Target, small acid-soluble spore protein I from Bacillales: MNFDIRGAVIHNIHTMNPQQLQELVVDSIQQGEEKLLPGLGVLFEVIWKNSSDAERNQLIETLHEALPK

Starting binder, a nanobody numbered sequentially along its chain: QVQLQESGGGLVQAGGSLRLSCAASRSLLFAESVNWYRQPPGMQRELVATIKRDGSIDYADSVKGRFTISRDRARNTVYLQMNSLKPEDTGVYYCNARIFSLSEYSDVDYWGQGTQVTVSS

In silico complex, binder last:
């Protein structure tokens, strides 16, 4: 049995406005459960695929700077 | 987990008013819907009012014009203003929120414990 996590997440969020998407992200991160990681991964993937090279560079710079030394 | 806490129920005479509150422990901003249900004595739970994510509102025919659902986004609270109350409005009123969960990949229903409303004639 194959569950389509990408499809399920996108189906449920595609009508949300930016403020609602932000609240979803903030709420999910604050819960801190491991089970949320694949869903957050879908969000990051959508952002990445629809970003310019400049936007992607900024995302990676932020990630690099936030990782432990 | 979202916790929903209803308050504002009580005993009121017919023609009176009550305001129910449902306080949520987490944001309801992205909830697909937030709903009020009621369970009259000896009957099944029935939908009374709903407010959806896009702001649209629906009421059961039996309460239209008398009940108003609203929300205070800053306080994560949804209200049900009940005016012109009738004995048939007696029952336990439940707050329900349908909220998308990134861990379940679907909407999840959360329910409060309910608050009793009794309308005497």
């Amino acid at each position: 049995m194959n569950f389509d996590i990408r499809g399920a997440v996108i189906h449920n969020i595609h009508t949300m406005n930016p403020q609602q998407l932000q609240e979803l992200v903030v709420d999910s991160i604050q819960q801190g459960e491991e089970k949320l990681l694949p869903g957050l991964g879908v969000l990051f993937e959508v952002i990445w695929k629809n970003s310019s090279d400049a936007e992607r560079n900024q995302l990676i710079e932020t990630l690099h700077e936030a990782l432990p030394k | 987990q979202v916790q929903l806490q209803e308050s504002g129920g009580g005993l009121v005479q017919a023609g009176g008013s009550l305001r129910l509150s449902c306080a949520a422990s987490r944001s309801l901003l992205f909830a697909e819907s937030v709903n009020w249900y009621r369970q009259p004595p000896g009957m099944q739970r029935e939908l009374v009012a709903t407010i959806k994510r896009d702001g649209s509102i629906d009421y059961a025919d039996s309460v239209k014009g008398r009940f108003t659902i609203s929300r205070d986004r800053a306080r994560n609270t949804v209200y049900l203003q009940m005016n012109s109350l009738k004995p048939e409005d007696t029952g336990v009123y439940y707050c329900n929120a349908r909220i998308f969960s990134l861990s379940e990949y679907s909407d999840v229903d959360y329910w409060g414990q309910g608050t009793q409303v009794t309308v005497s004639s």

The site is largely helical. The target's Val9, Ile13, Met16 and Leu24 offer nonpolar surface, while its Gln20, Glu23, Asp27, Gln31 and Lys35 offer polar partners. Every structure and binding effect here is inferred by computation, and none is observed. Each round substitutes binder residues in the best design so far and is compared with it.

What does Arg26Asn do in CDR1? Predicted binding is about the same, so arginine stays. Arginine forms a salt bridge with the target's Asp27 and a hydrogen bond with its Gln31, whereas asparagine hydrogen-bonds only to Asp27. A positive charge seems dispensable here.

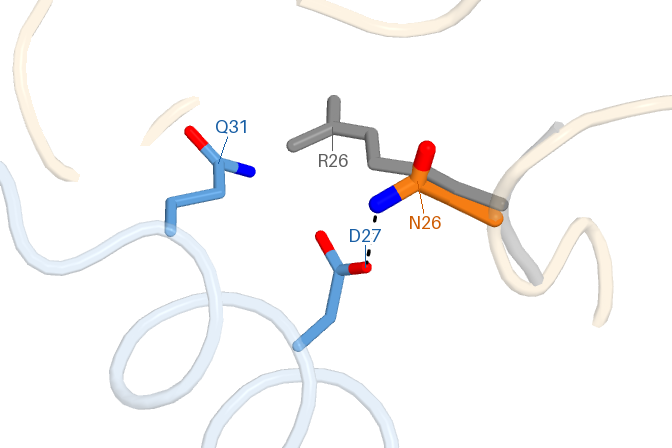
Arg26Asn beside the target's Asp27 and Gln31, with the old side chain gray, the new one orange and target residues blue. Here and below, any dashes link polar atoms that lie close in one sampled model; the text goes by what most predictions agree on, which may be fewer bonds.

What about Phe30Tyr, in the same loop? Predicted binding is stronger, and tyrosine is carried forward. Both rings lie against the target's Met16, Gln20, Glu23, Leu24 and Asp27, but tyrosine also hydrogen-bonds to Asp27, while the binder's Arg26 loses its salt bridge there. A ring with a polar tip plausibly suits a patch that is part greasy and part acidic.

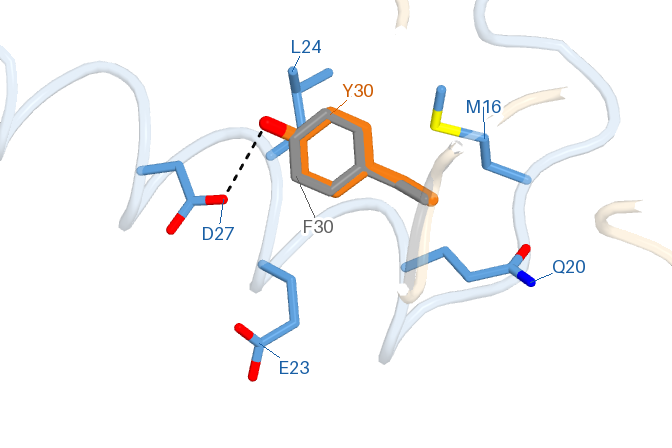
Phe30Tyr with the target's Met16, Gln20, Glu23, Leu24 and Asp27.

How does Arg26His fare? Predicted binding is essentially unchanged, and the substitution is not kept. Histidine rests against the target's Gln31 where arginine made a hydrogen bond, an exchange that appears to matter little.

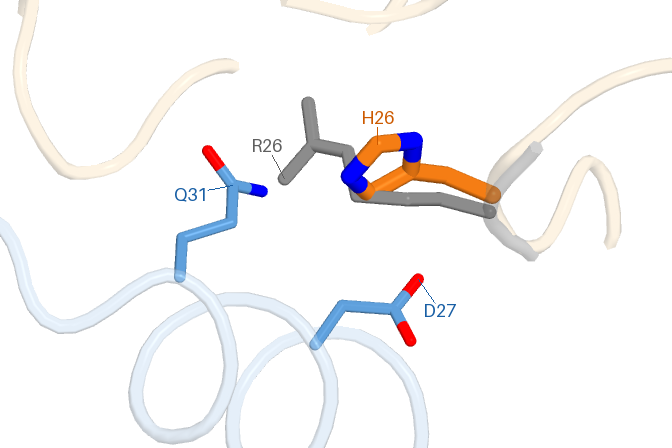
Arg26His with the target's Asp27 and Gln31.

What happens in CDR2 with Arg53Tyr? The result is a predicted loss. Arginine hydrogen-bonds to the target's Thr15 and lies along its Met16 and Gln20. Tyrosine touches Thr15 and makes a backbone hydrogen bond with Gln20, but gives up arginine's bond and its Met16 contact. A long, flexible donor may fit here better than a rigid ring, and arginine stays.

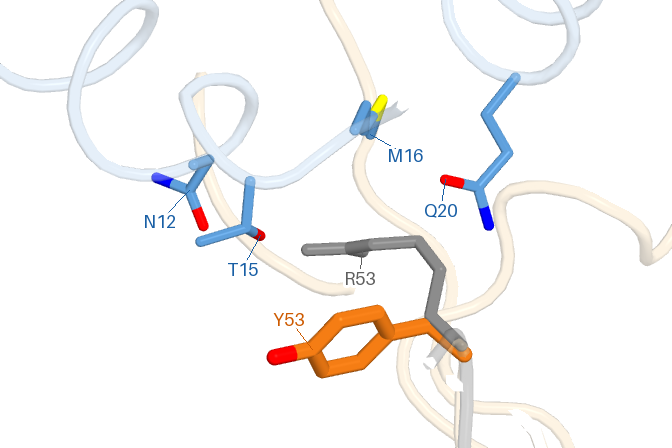
Arg53Tyr with the target's Asn12, Thr15, Met16 and Gln20.

What follows from Tyr30Pro/Phe100Arg/Ser103Ala/Tyr105Lys, spanning CDR1 and CDR3? Predicted binding is far weaker, and the set is dropped. No reliable arrangement of the complex emerges, so we know only the old contacts. Besides Tyr30, the binder loses Phe100 from the target's Val9, Asn12, Ile13 and Leu24, and Tyr105 from its Phe3, Ile5 and Val9. Stripping rings from mostly nonpolar surfaces could be costly, but no single substitution can be blamed.

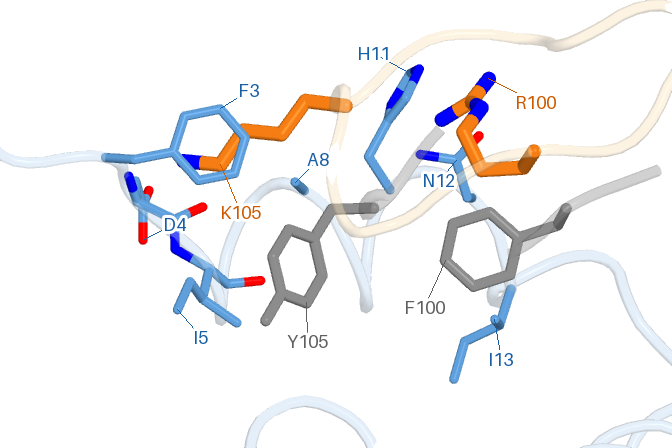
Tyr105Lys and Phe100Arg laid onto the earlier design's pose, near the target's Phe3, Ile5, Asn12 and Ile13.

And Arg26Tyr/Tyr30Arg/Leu102Ile/Asp107Glu? This brings a large predicted loss and is discarded. The binder's placement is uncertain. The set removes the ring at position 30 and reshapes Leu102, which sat against the target's Val9, Ser28, Gly39 and Leu40. Either could contribute, as could the other changes.

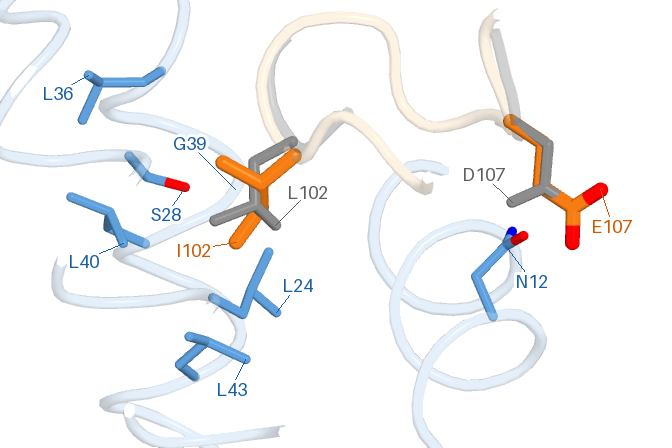
Leu102Ile and Asp107Glu with the target's Asn12, Leu24, Ser28, Gly39 and Leu40.

Where does Arg26Pro/Tyr30Phe/Ser103Tyr/Asp107Trp lead? Predicted binding is much weaker, so none of it is kept, and the modelled complex is too doubtful to read. Phenylalanine at position 30 served in the starting design, so it probably does not explain everything. Proline may constrain CDR1, or the new rings may crowd CDR3, where Ser103 lay against the target's Lys35 and Leu36.

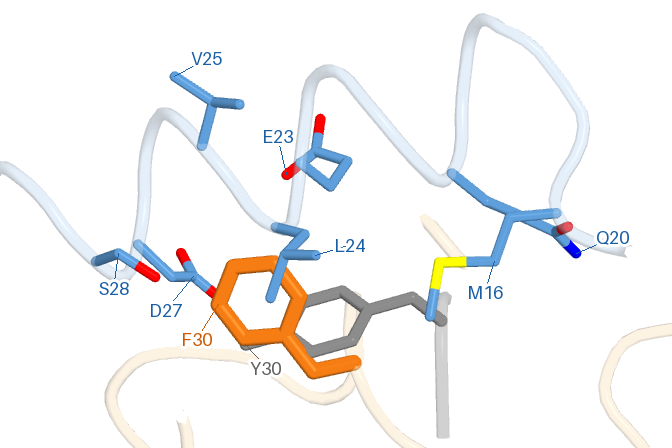
Tyr30Phe laid onto the earlier design's pose, among the target's Met16, Gln20, Glu23, Leu24 and Asp27.

What does Tyr30Ser do alone? Predicted binding is weaker, and tyrosine stays. Serine hydrogen-bonds to the target's Glu23 and still touches its Gln20, but no longer reaches Met16, Leu24 or Asp27. Although the binder's Arg26 regains its salt bridge, new polar contacts apparently cannot replace the surface a ring covers.

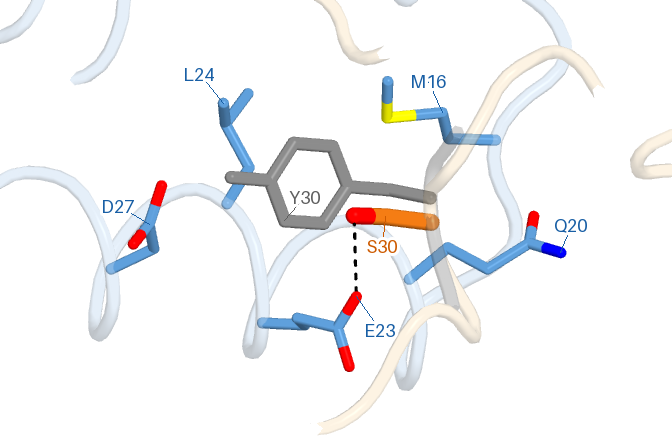
Tyr30Ser with the target's Met16, Gln20, Glu23, Leu24 and Asp27.

How about Asp107Ile in CDR3? It gives a predicted gain and joins the best design so far. Both side chains only graze the target's Asn12, so direct contact does not explain the result. Elsewhere, the binder's Gln1 gains a backbone hydrogen bond with the target's Gln31, and Tyr105 reaches the target's Pro38. The binder's Leu102 and Ser103 leave the target's Leu40 and Leu36, respectively. Perhaps the loop settles differently.

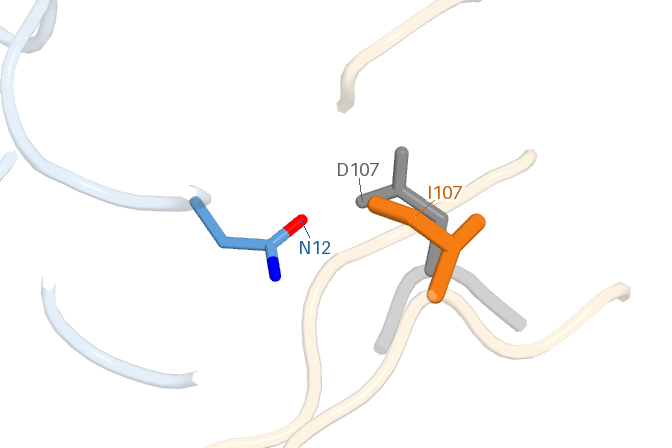
Asp107Ile beside the target's Asn12.

What comes of Arg26His/Ser27His/Leu29Thr/Lys52Tyr? Predicted binding is stronger, and all four are carried forward. The binder's His26 touches the target's Asp27 and hydrogen-bonds to its Gln31. His27 trades serine's bond to the target's Glu23 for contact with that residue and hydrogen bonds to Asp27. Thr29 gives up leucine's packing but bonds to Glu23, keeping the backbone bond with the target's Gln20. Neither residue at position 52 makes lasting contact. Hydrogen-bond donors plausibly suit this acidic helix face, though the credit belongs to the set.

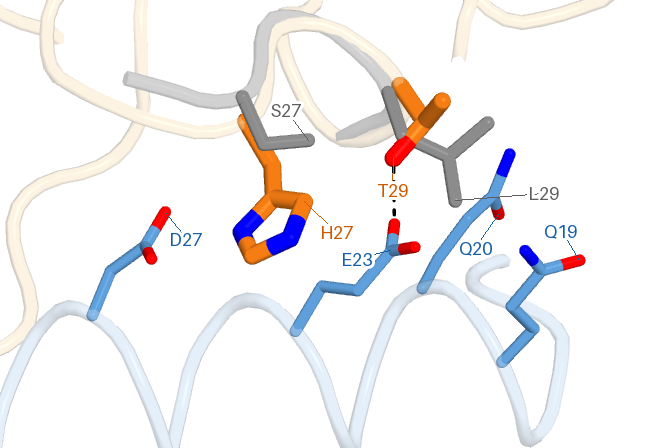
Leu29Thr and Ser27His with the target's Gln19, Gln20, Glu23 and Asp27.

How does Arg53Tyr behave in this new setting? The predicted loss is large, and arginine remains. Tyrosine touches only the target's Gln20, abandoning Thr15 and Met16. The binder's His26 and His27 also lose their hydrogen bonds, despite some new packing elsewhere. Arginine may help hold the neighbouring loop in position.

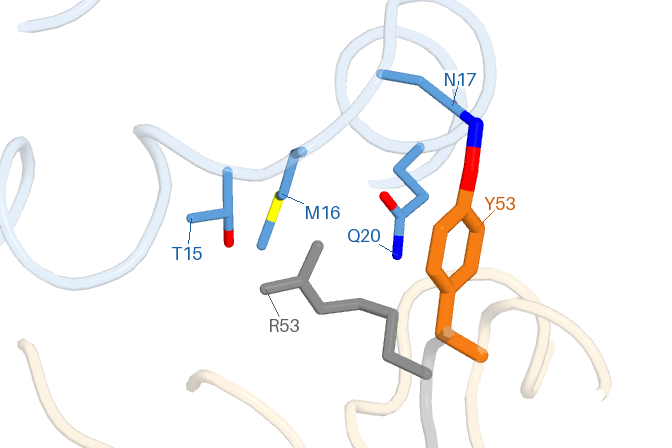
Arg53Tyr with the target's Thr15, Met16, Asn17 and Gln20.

What of Arg53Phe/Leu102Ile/Ser103Ala/Tyr105Phe? Predicted binding is far weaker, and the set is left behind. No dependable binding geometry is found. The old residues at 53 and 103 hydrogen-bonded to the target's Thr15 and Glu33, respectively, and their replacements have no polar side-chain groups. That may matter, but the effects cannot be separated.

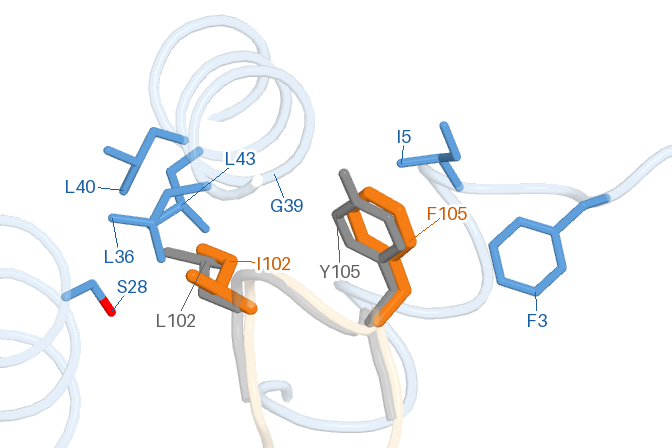
Tyr105Phe and Leu102Ile with the target's Phe3, Ile5, Ser28, Leu36 and Gly39.

What if we make Thr29Phe/Arg53Asn/Leu102Arg/Tyr105Phe? A large predicted loss follows, so these are dropped too. With the binder's position unresolved, we can only suggest causes. Phenylalanine cannot make threonine's side-chain bond, asparagine lacks arginine's reach, and position 102 acquires a charge where leucine met the target's Val9 and Leu36.

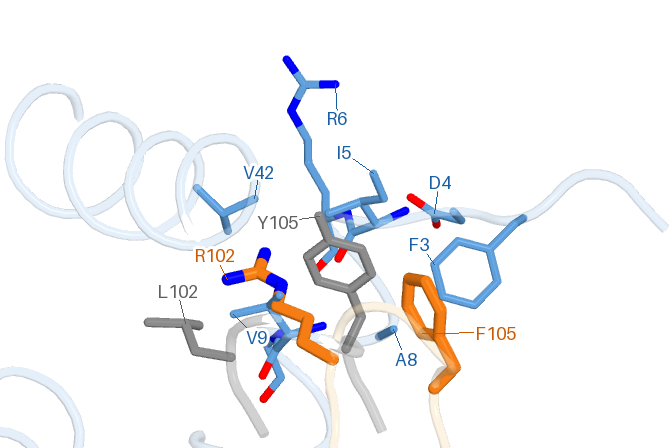
Tyr105Phe and Leu102Arg laid onto the earlier design's pose, near the target's Phe3, Ile5 and Val9.

What does Phe100Leu change? Predicted binding is much weaker, and phenylalanine stays. The ring spans the target's Val9, Asn12, Ile13 and Leu24, whereas leucine touches only Asn12. The binder's Leu102 shifts toward Leu24, and its Ser103 loses the bond to the target's Glu33. Being nonpolar seems insufficient without the right size and shape.

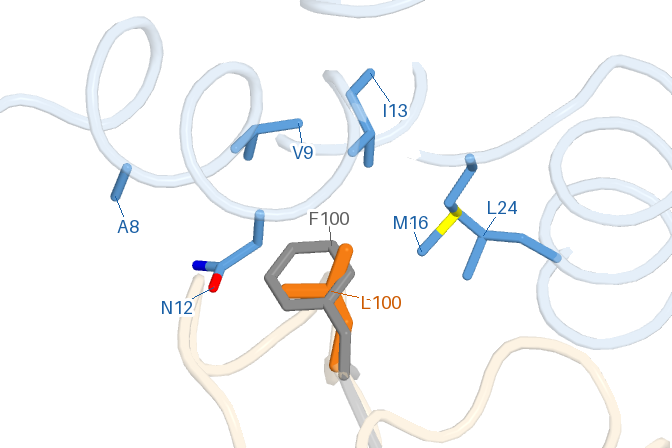
Phe100Leu with the target's Val9, Asn12, Ile13 and Leu24.

And Tyr105Lys by itself? Predicted binding holds about level, so tyrosine is retained. Lysine loses the target's Phe3 and Pro38 but keeps contact with its Ile5 and a hydrogen bond to the backbone of its Lys35. A carbon chain ending in a donor appears able to stand in for tyrosine here.

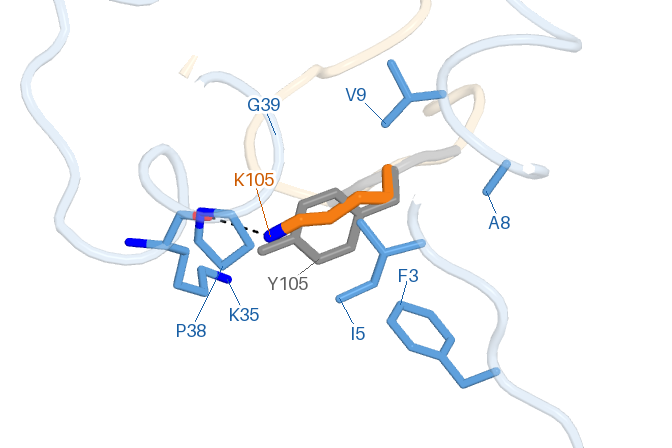
Tyr105Lys with the target's Phe3, Ile5, Lys35 and Pro38.

How does Thr29Arg/Tyr30Phe/Leu102Lys/Glu104Asp turn out? It is a large predicted loss and is not adopted. The new contacts cannot be read with any assurance. The set removes tyrosine's hydroxyl, puts a charge at the largely nonpolar position 102, and shortens Glu104, which formed a salt bridge with the target's Lys35 while lying near its like-charged Glu33. Any of the four substitutions might contribute.

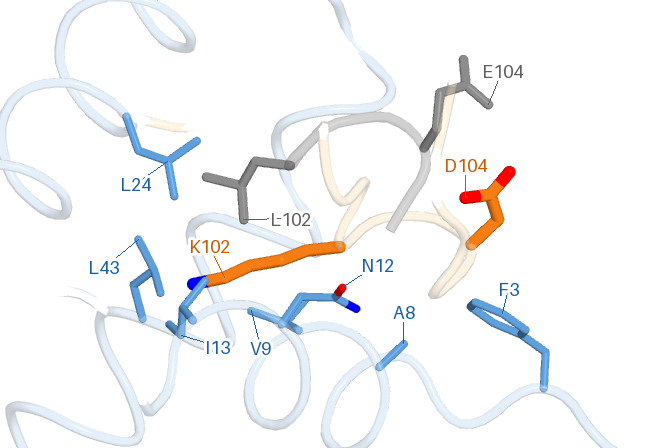
Leu102Lys and Glu104Asp laid onto the earlier design's pose, near the target's Val9, Ile13 and Leu24.

What happens with Tyr30Ile? Predicted binding is far weaker, and tyrosine stays. Isoleucine touches the target's Gln20 and Leu24 but loses Met16, Glu23 and the bond to Asp27. The binder's Phe100 also slips off Leu24. Together with serine, this suggests that the patch needs a ring's breadth.

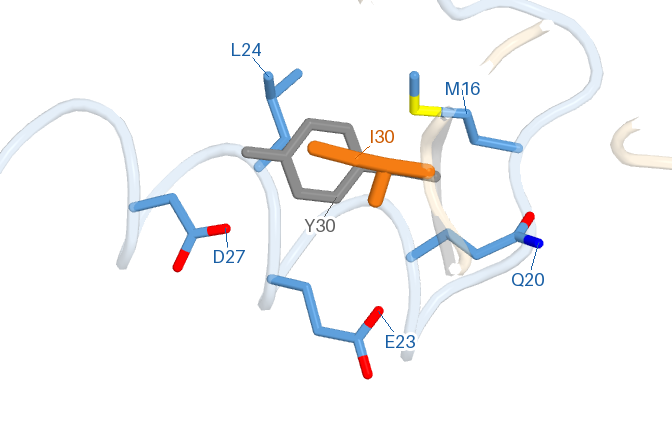
Tyr30Ile with the target's Met16, Gln20, Glu23, Leu24 and Asp27.

What does Phe100Trp bring? It brings a large predicted loss, so phenylalanine is kept. Tryptophan still meets the target's Val9, Asn12 and Ile13, and adds a hydrogen bond to Asn12, but misses Leu24. The binder's Tyr105 shifts as well, trading its bond to the target's Lys35 backbone for one to Gly39. Leucine also missed Leu24, so phenylalanine's particular shape seems to matter.

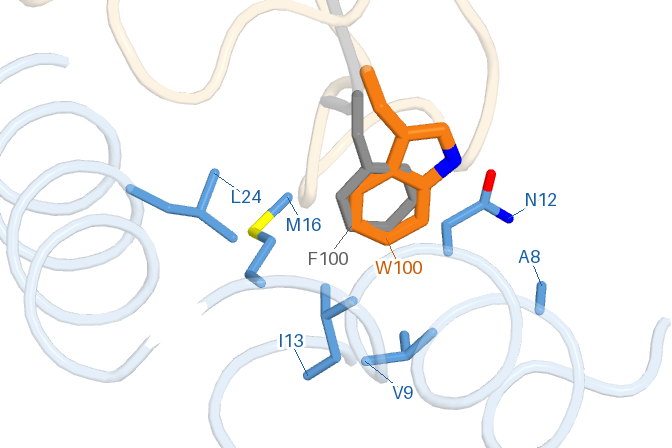
Phe100Trp with the target's Val9, Asn12, Ile13 and Leu24.

The best design overall carries Arg26His/Ser27His/Leu29Thr/Phe30Tyr/Lys52Tyr/Asp107Ile. Its predicted binding is far stronger than the starting design's, and its interface is modelled with confidence.

Its sequence: QVQLQESGGGLVQAGGSLRLSCAASHHLTYAESVNWYRQPPGMQRELVATIYRDGSIDYADSVKGRFTISRDRARNTVYLQMNSLKPEDTGVYYCNARIFSLSEYSIVDYWGQGTQVTVSS

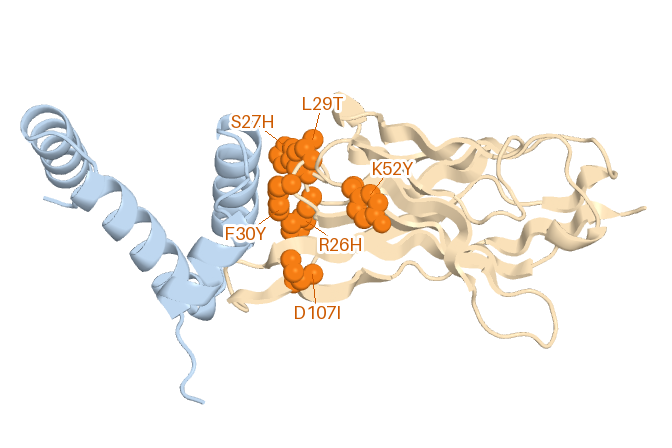
The whole final complex, with the target pale blue, the binder pale orange and side chains that differ from the start as orange spheres.

So what does this target want? The predictions favor two aromatic anchors meeting at the target's Leu24: binder Tyr30, which also bonds to the target's Asp27, and binder Phe100, which covers the target's Val9 and Ile13. They favor arginine at binder position 53, reaching the target's Thr15 and Met16, and, as a group, hydrogen-bonding residues at 26, 27 and 29 facing its Glu23, Asp27 and Gln31. Isoleucine is preferred to aspartate at 107, for unclear reasons. The binder's Leu102, Ser103 and Glu104 complete the interface but are never changed alone, while positions 26 and 105 tolerate some variety. The predictions argue against serine or isoleucine at 30, leucine or tryptophan at 100, tyrosine at 53, and combined substitutions that disturb those key positions.